The nanobody covered a surface of the bacterial regulator PhoB where greasy helix side chains lie between a loop near the start of the chain and a strand near its end, with charged residues around the rim. All structures here came from prediction, and every gain or loss in binding was a computed judgement of the modelled interface, never a measurement.

Target sequence: MRLRGEPVELTPREFDLLYWFARHPGEVFSRLSLLDRVWGYQHEGYEHTVNTHINRLRIKIERDPAEPEIILTVWGKGYKFATEKTESTP

Starting nanobody, numbered sequentially rather than by an antibody scheme: QVQLVESGGGLVQPGGSLRLSCAASGSISRFIKIGWYRQAPGEQRESVASMDGGGGTTYADSVKGRFTISRDNAKNTVALQMNSLKPEDTAVYYCHALELSGYRLYRYWGQGTQVTVSS

Modelled complex:
């Protein structure tokens, strides 16, 4: 049985955003850092663009966007891909 | 086309252990997330444990300290070691993976393997 059955189509920006998170799992990124890394320019007046894209992405990829399992909010800090970082102790 | 095949389910007594294995038909390094969900009769499917491409893990609160997810990239398998099993762990366990490619997110499910914890 395939849940949803078909691949989920992403816009190029949605893809870039998710790809960035998947390449840096567990790392928290501020909205400003995401603008710089994914949109490639400095912003102060464009932070809502990140929130808008996170919302669109969650609607597409989360089982329940109100209870995200993939892209998590870290309140007061930003967003992360939903895994705990591997402990660095040898 | 990726297939996920689970094995290792069965009947065990409370307090026992089982090791589930999920074999992928292709390289598991392609997945941005791979792990296990479970579904008991009459309940919603819930996430149990997952691992990202960098080896980071996430566990449901109900299984922390008892279950351990691991992977073997050379064998293209992901395993779930389940210790100190309880009757509440009785469910069908599904392997689940996500792949990001070509501006698309691909979601894969295995067929499921039954785990029954009963005396």
């Amino acid at each position: 049985m395939r849940l949803r059955g078909e691949p989920v189509e992403l816009t190029p920006r949605e893809f870039d955003l998710l790809y960035w998170f998947a390449r840096h799992p567990g790392e928290v990124f501020s909205r400003l850092s995401l603008l710089d890394r994914v949109w490639g320019y400095q912003h102060e007046g464009y932070e809502h663009t990140v929130n808008t894209h996170i919302n669109r992405l969650r609607i597409k990829i989360e089982r329940d966007p109100a209870e995200p399992e993939i892209i998590l909010t870290v309140w007061g800090k930003g967003y992360k891909f939903a895994t705990e970082k591997t402990e660095s102790t040898p | 086309q990726v297939q996920l095949v689970e094995s290792g389910g069965g009947l065990v007594q409370p307090g026992g252990s089982l090791r589930l294995s999920c074999a992928a038909s292709g390289s598991i390094s392609r997945f941005i997330k791979i792990g296990w969900y479970r579904q008991a009769p009459g309940e919603q499917r819930e996430s149990v444990a997952s691992m990202d491409g960098g080896g980071g893990t996430t566990y449901a609160d109900s299984v922390k300290g008892r279950f351990t997810i691991s992977r073997d990239n050379a064998k293209n398998t992901v395993a779930l070691q389940m210790n100190s099993l309880k009757p509440e762990d009785t469910a069908v366990y599904y392997c689940h993976a996500l792949e990001l490619s070509g501006y698309r997110l691909y979601r894969y499910w295995g067929q499921g393997t039954q785990v029954t914890v009963s005396s």

## Step 1: S101D and L105Y

Both mutations fell in the binder's CDR3. Ser101 had grazed the target's Phe15, while Leu105 lay against Ile61 and made a backbone hydrogen bond with Val8. Computed binding went down sharply, and the variant could not be placed reliably. A charge or a hydroxyl may have been unwelcome among greasy side chains, but the two effects could not be separated.

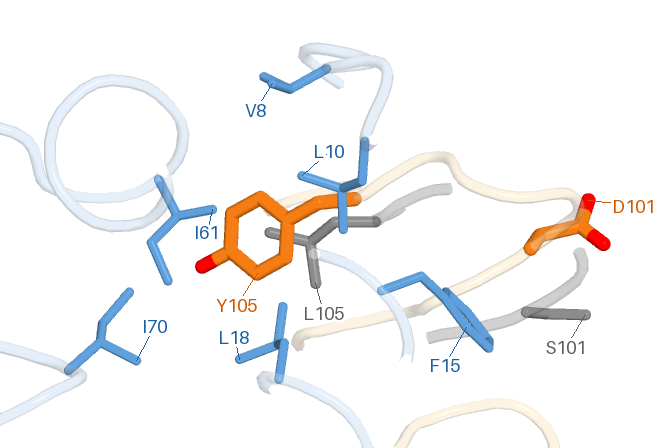
L105Y and S101D near target Val8, Phe15 and Ile61, with old side chains in gray, new ones in orange and target residues in blue. Here and below, any dashes link polar atoms that lie close in one sampled model; the text counts only contacts that most of the models share.

## Step 2: Y103V and L105F

Leu105 became phenylalanine, and CDR3's Tyr103 became valine. The tyrosine had rested on the target's Pro12 and Phe15, with its backbone hydrogen-bonded to that of Leu10. The pair ranked far lower than the start and gave no trustworthy binding mode. Valine probably could not cover the same surface, though either mutation might have been responsible.

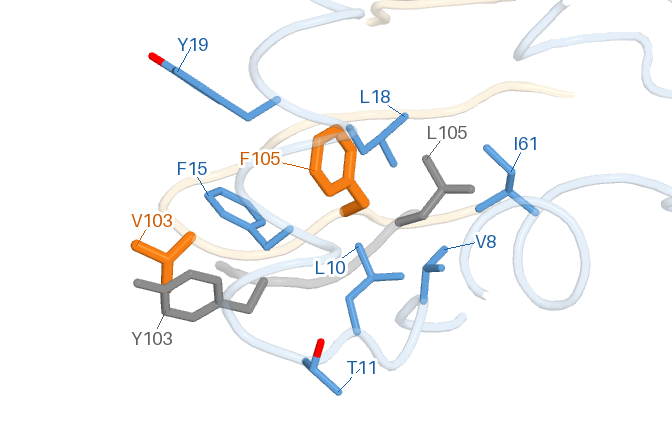
Y103V and L105F with target Val8, Leu10, Phe15 and Ile61.

## Step 3: R104E

This mutation reversed the charge of CDR3's Arg104, which had leaned on the target's Pro7 and formed a salt bridge with Glu9. It was predicted to diminish binding greatly, leaving the nanobody's position uncertain. Facing Glu9 with another acid presumably turned attraction into repulsion.

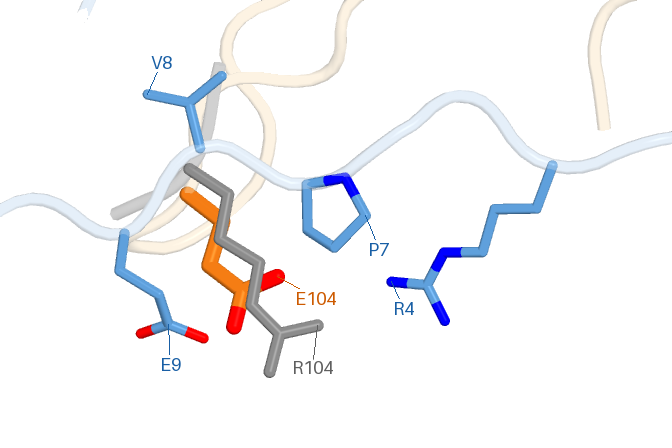
R104E beside target Pro7 and Glu9.

## Step 4: G56D and L98W

The binder's Gly56, in CDR2, had brushed the target's Thr83, and Leu98, in CDR3, sat against Ile70. The double mutant ranked far lower, with no dependable model of the complex. Tryptophan may have been too bulky, or the loop may have needed glycine's flexibility.

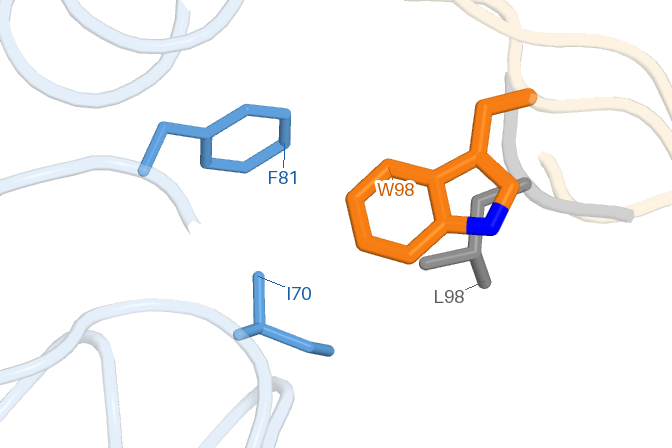
L98W with target Ile70 and Phe81.

## Step 5: Y103G

Here the only change was removal of the binder ring that covered the target's Pro12 and Phe15. Computed binding went down. The nanobody shifted, and Gly103 only skimmed Phe15, without the backbone bond to Leu10. Binder Arg104 no longer lay against Glu9, although Lys33 reached the target's Ile70 and Leu105 reached Val8 and Leu18. These gains apparently did not make up for a ring that helped seat the loop.

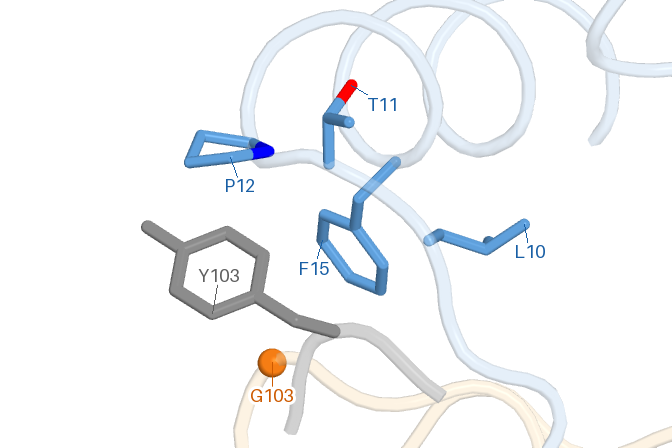
Y103G with target Leu10, Pro12 and Phe15.

## Step 6: L105F and Y108F

The starting design was still the current lead, with Leu105 touching the target's Val8 and Ile61, and CDR3's Tyr108 making no consistent contact. Changing both to phenylalanine was predicted to boost binding, and the pair was carried forward.

Phe105 kept the backbone bond to Val8 and nestled among the target's Val8, Leu10, Ile61 and Ile70. Phe108 only brushed Arg4 and Gly5, and binder Arg107 gained contact with the target's Arg63. Better filling of a hydrophobic pocket by Phe105 was the likeliest explanation, though neither mutation was tested alone. The result also pointed toward Y103V as the liability in step 2.

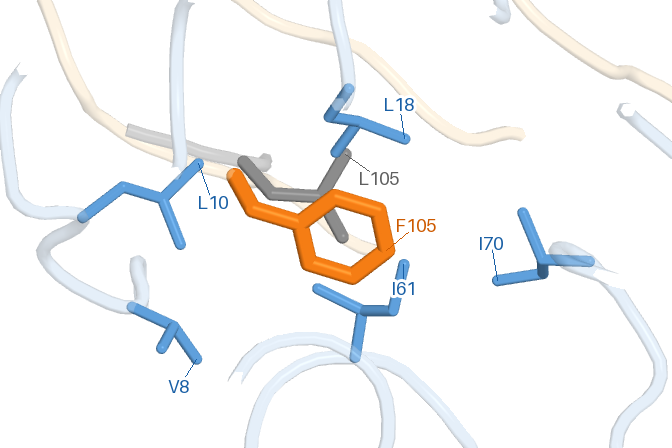
L105F among target Val8, Leu10, Leu18, Ile61 and Ile70.

## Step 7: L98F

In the current lead, binder Leu98 rested on the target's Ile70, which Phe105 now touched too. With phenylalanine at 98, the design ranked far lower and had no convincing placement. A rigid ring may have crowded a space that leucine fitted.

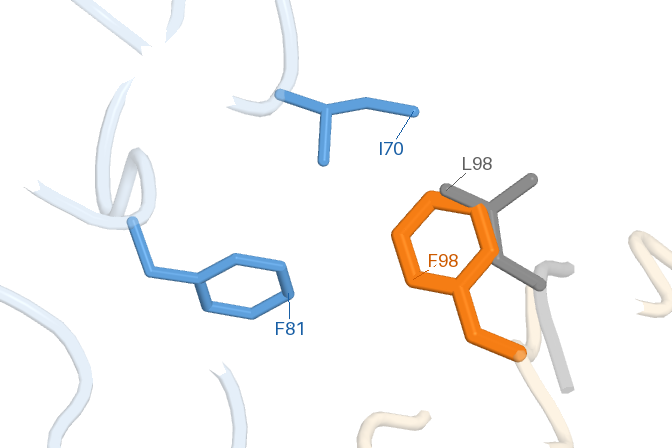
L98F next to target Ile70 and Phe81.

## Step 8: R107N

CDR3's Arg107 had hydrogen-bonded to the backbone of the target's Ile61 and lain along Arg63. Asparagine was predicted to diminish binding severely, and the modelled complex became unreliable. Although it can also donate hydrogen bonds, asparagine was probably too short to reach that backbone.

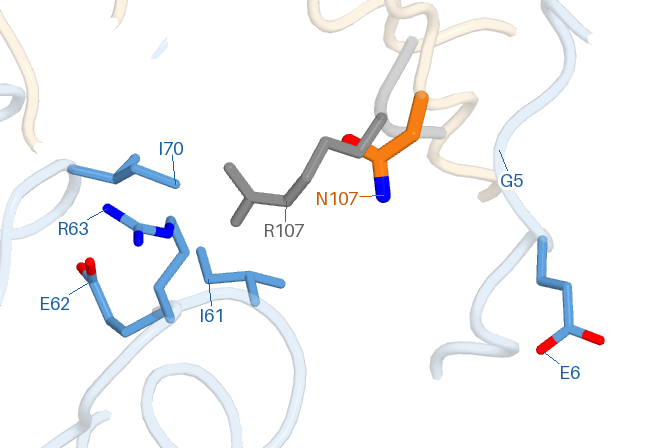
R107N, overlaid on the earlier design's pose, near target Ile61, Glu62 and Arg63.

## Step 9: L98Y

Tyrosine was next to replace the binder's leucine beside target Ile70. Computed binding went down steeply. Tyr98 still touched Ile70, but Phe105 no longer did, and binder Tyr37 and Asp52 lost contact with the target's Arg63 and Phe81, respectively. The ring seemed to hold its own contact at its neighbours' expense.

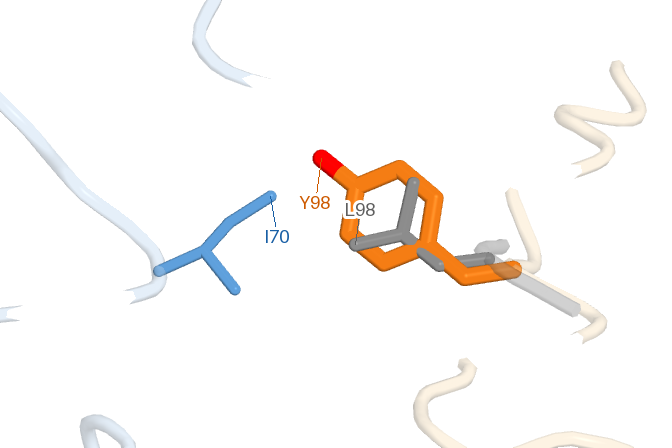
L98Y with target Ile70.

## Step 10: I32L and L98F

Phenylalanine at 98, facing the target's Ile70, was combined with a change to CDR1's Ile32, which had touched Ala22 and Phe81. This variant ranked far below the current lead.

Leu32 kept Ala22 but traded Phe81 for Leu18, and Phe98 met Ile70. Binder Lys33 and Thr58 gained hydrogen bonds to the target backbone at Ala82 and Thr83. However, Phe105 left Ile70, Asp52 left Phe81 and Arg107 left Arg63. The resemblance to step 9 suggested crowding at 98 again, so I32L itself could not be judged.

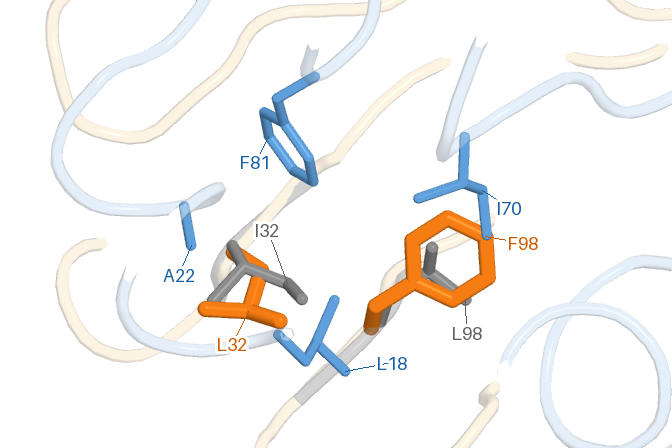
I32L and L98F with target Leu18, Ala22, Ile70 and Phe81.

## Step 11: Y103G and R104L

These mutations removed the binder's ring on target Pro12 and Phe15 together with its salt bridge to Glu9. They were predicted to diminish binding heavily, and no credible arrangement emerged. Leucine could offer the acid no complementary charge, but its share of the loss was unknown.

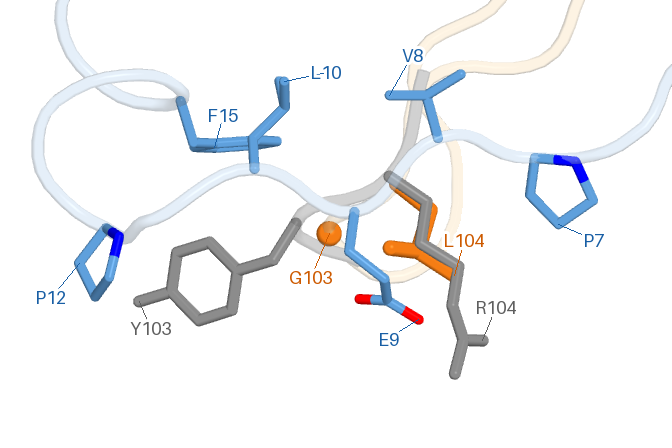
Y103G and R104L, overlaid on the earlier design's pose, with target Pro7, Glu9, Pro12 and Phe15.

## Step 12: Y103G

The mutation from step 5 was repeated on the current lead, where Tyr103 still covered the target's Pro12 and Phe15. It ranked far lower, this time without a reliable placement. Phe105 and Phe108 evidently could not compensate for the missing ring, whose loss might alone have explained step 11.

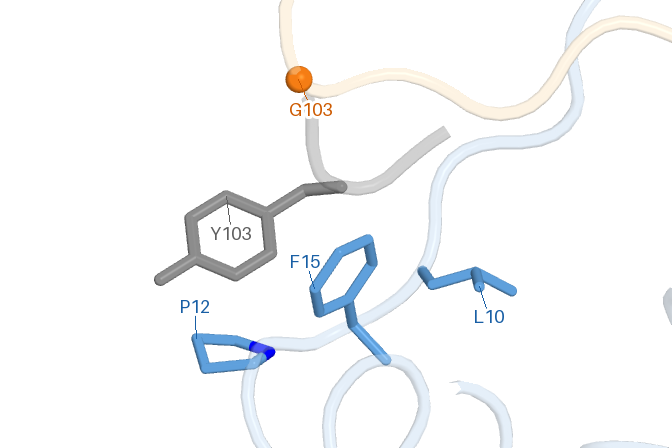
Y103G, overlaid on the earlier design's pose, with target Leu10, Pro12 and Phe15.

## Step 13: G102N

CDR3's Gly102 had made only glancing contact with the target's Phe15. With asparagine there, computed binding went up, and this variant became the current lead. Asn102 touched Phe15 just as lightly, so the contacts did not explain the gain. Asparagine can adopt many of the turn shapes open to glycine while being less flexible, and might have steadied the loop.

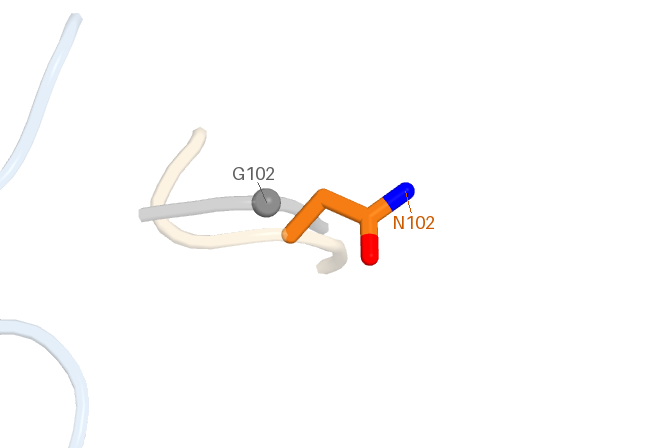
G102N, with no target residue close enough to be drawn.

## Step 14: L100F and Y103D

CDR3's Leu100 had fitted against the target's Phe15, Leu18 and Tyr19, while Tyr103 covered Pro12 and Phe15. Replacing both ranked far lower and left the binding mode unresolved. Aspartate was probably a poor match for that nonpolar patch. Since every other design lacking Tyr103 had also fallen, the effect of L100F remained open.

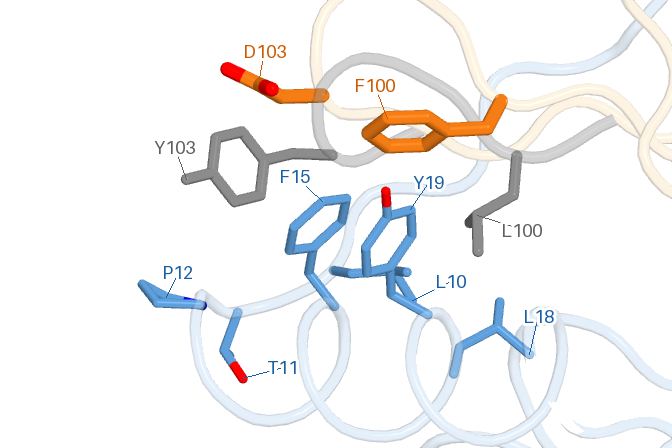
L100F and Y103D with target Pro12, Phe15, Leu18 and Tyr19.

## Step 15: D52I

CDR2's Asp52 had touched the target's Pro25, Phe81 and Thr83, hydrogen-bonding to the threonine. Isoleucine sent computed binding down a long way. It kept Pro25 and Phe81 but lost Thr83, which binder Thr58 now touched. Binder Thr57 also lost its backbone bond to Glu84, and framework Tyr37 came away from Arg63 and Glu69. The aspartate's hydrogen bond had probably helped align this side of the interface, something a hydrocarbon could not do.

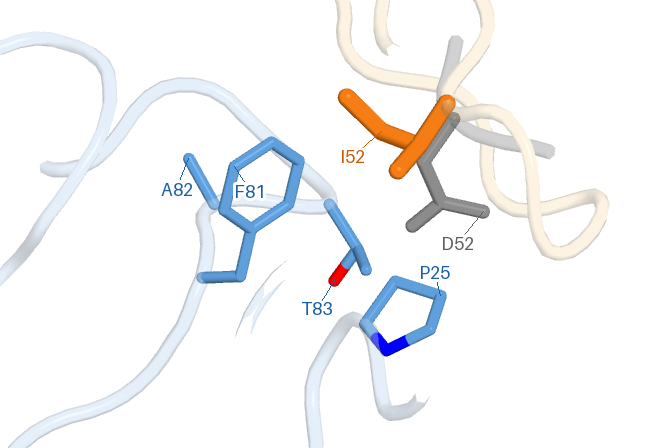
D52I with target Pro25, Phe81 and Thr83.

## Step 16: Y106L

CDR3's Tyr106 had lain against the target's Pro7. Leucine was predicted to diminish binding and was not kept. It still touched Pro7, so no lost contact accounted for the drop, although a flat aromatic face often suits proline better than a branched side chain does.

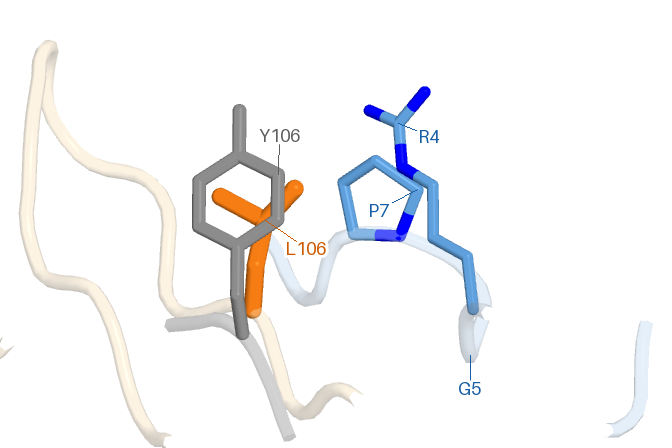
Y106L near target Arg4, Gly5 and Pro7.

## What the predictions favor

The best design came from step 13 and carried G102N, L105F and Y108F. It ranked far higher than the start, and its interface was predicted with moderate confidence.

Final sequence: QVQLVESGGGLVQPGGSLRLSCAASGSISRFIKIGWYRQAPGEQRESVASMDGGGGTTYADSVKGRFTISRDNAKNTVALQMNSLKPEDTAVYYCHALELSNYRFYRFWGQGTQVTVSS

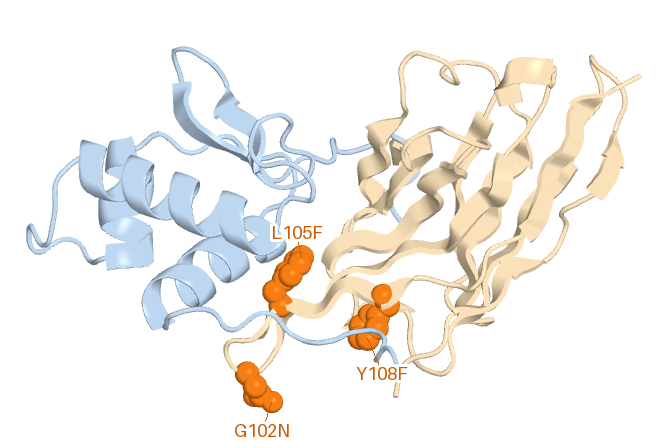
The final complex, with the target in pale blue, the binder in pale orange and side chains that differ from the start as orange spheres.

The predictions favor a CDR3 that pairs its backbone with the target's Val8 and Leu10 and covers the nonpolar surface beside them. That means tyrosine at binder position 103 over Pro12 and Phe15, tyrosine at 106 on Pro7, and leucine at 98 against Ile70. Phenylalanine at 105, introduced along with Phe108, appears to suit the pocket of Val8, Leu10, Leu18, Ile61 and Ile70. Asparagine is preferred to glycine at 102. Binder Ile32 and Leu100 cover more of the helical surface, though neither was varied alone.

Around the rim, the models favor specific polar partners from the binder: Arg104 for the target's Glu9, the long Arg107 for the Ile61 backbone, and Asp52 for Thr83. They argue against aromatic bulk at 98, losing the ring at 103 or 106, an acid at 104, a short side chain at 107, and trading the hydrogen bond at 52 for a hydrophobic contact.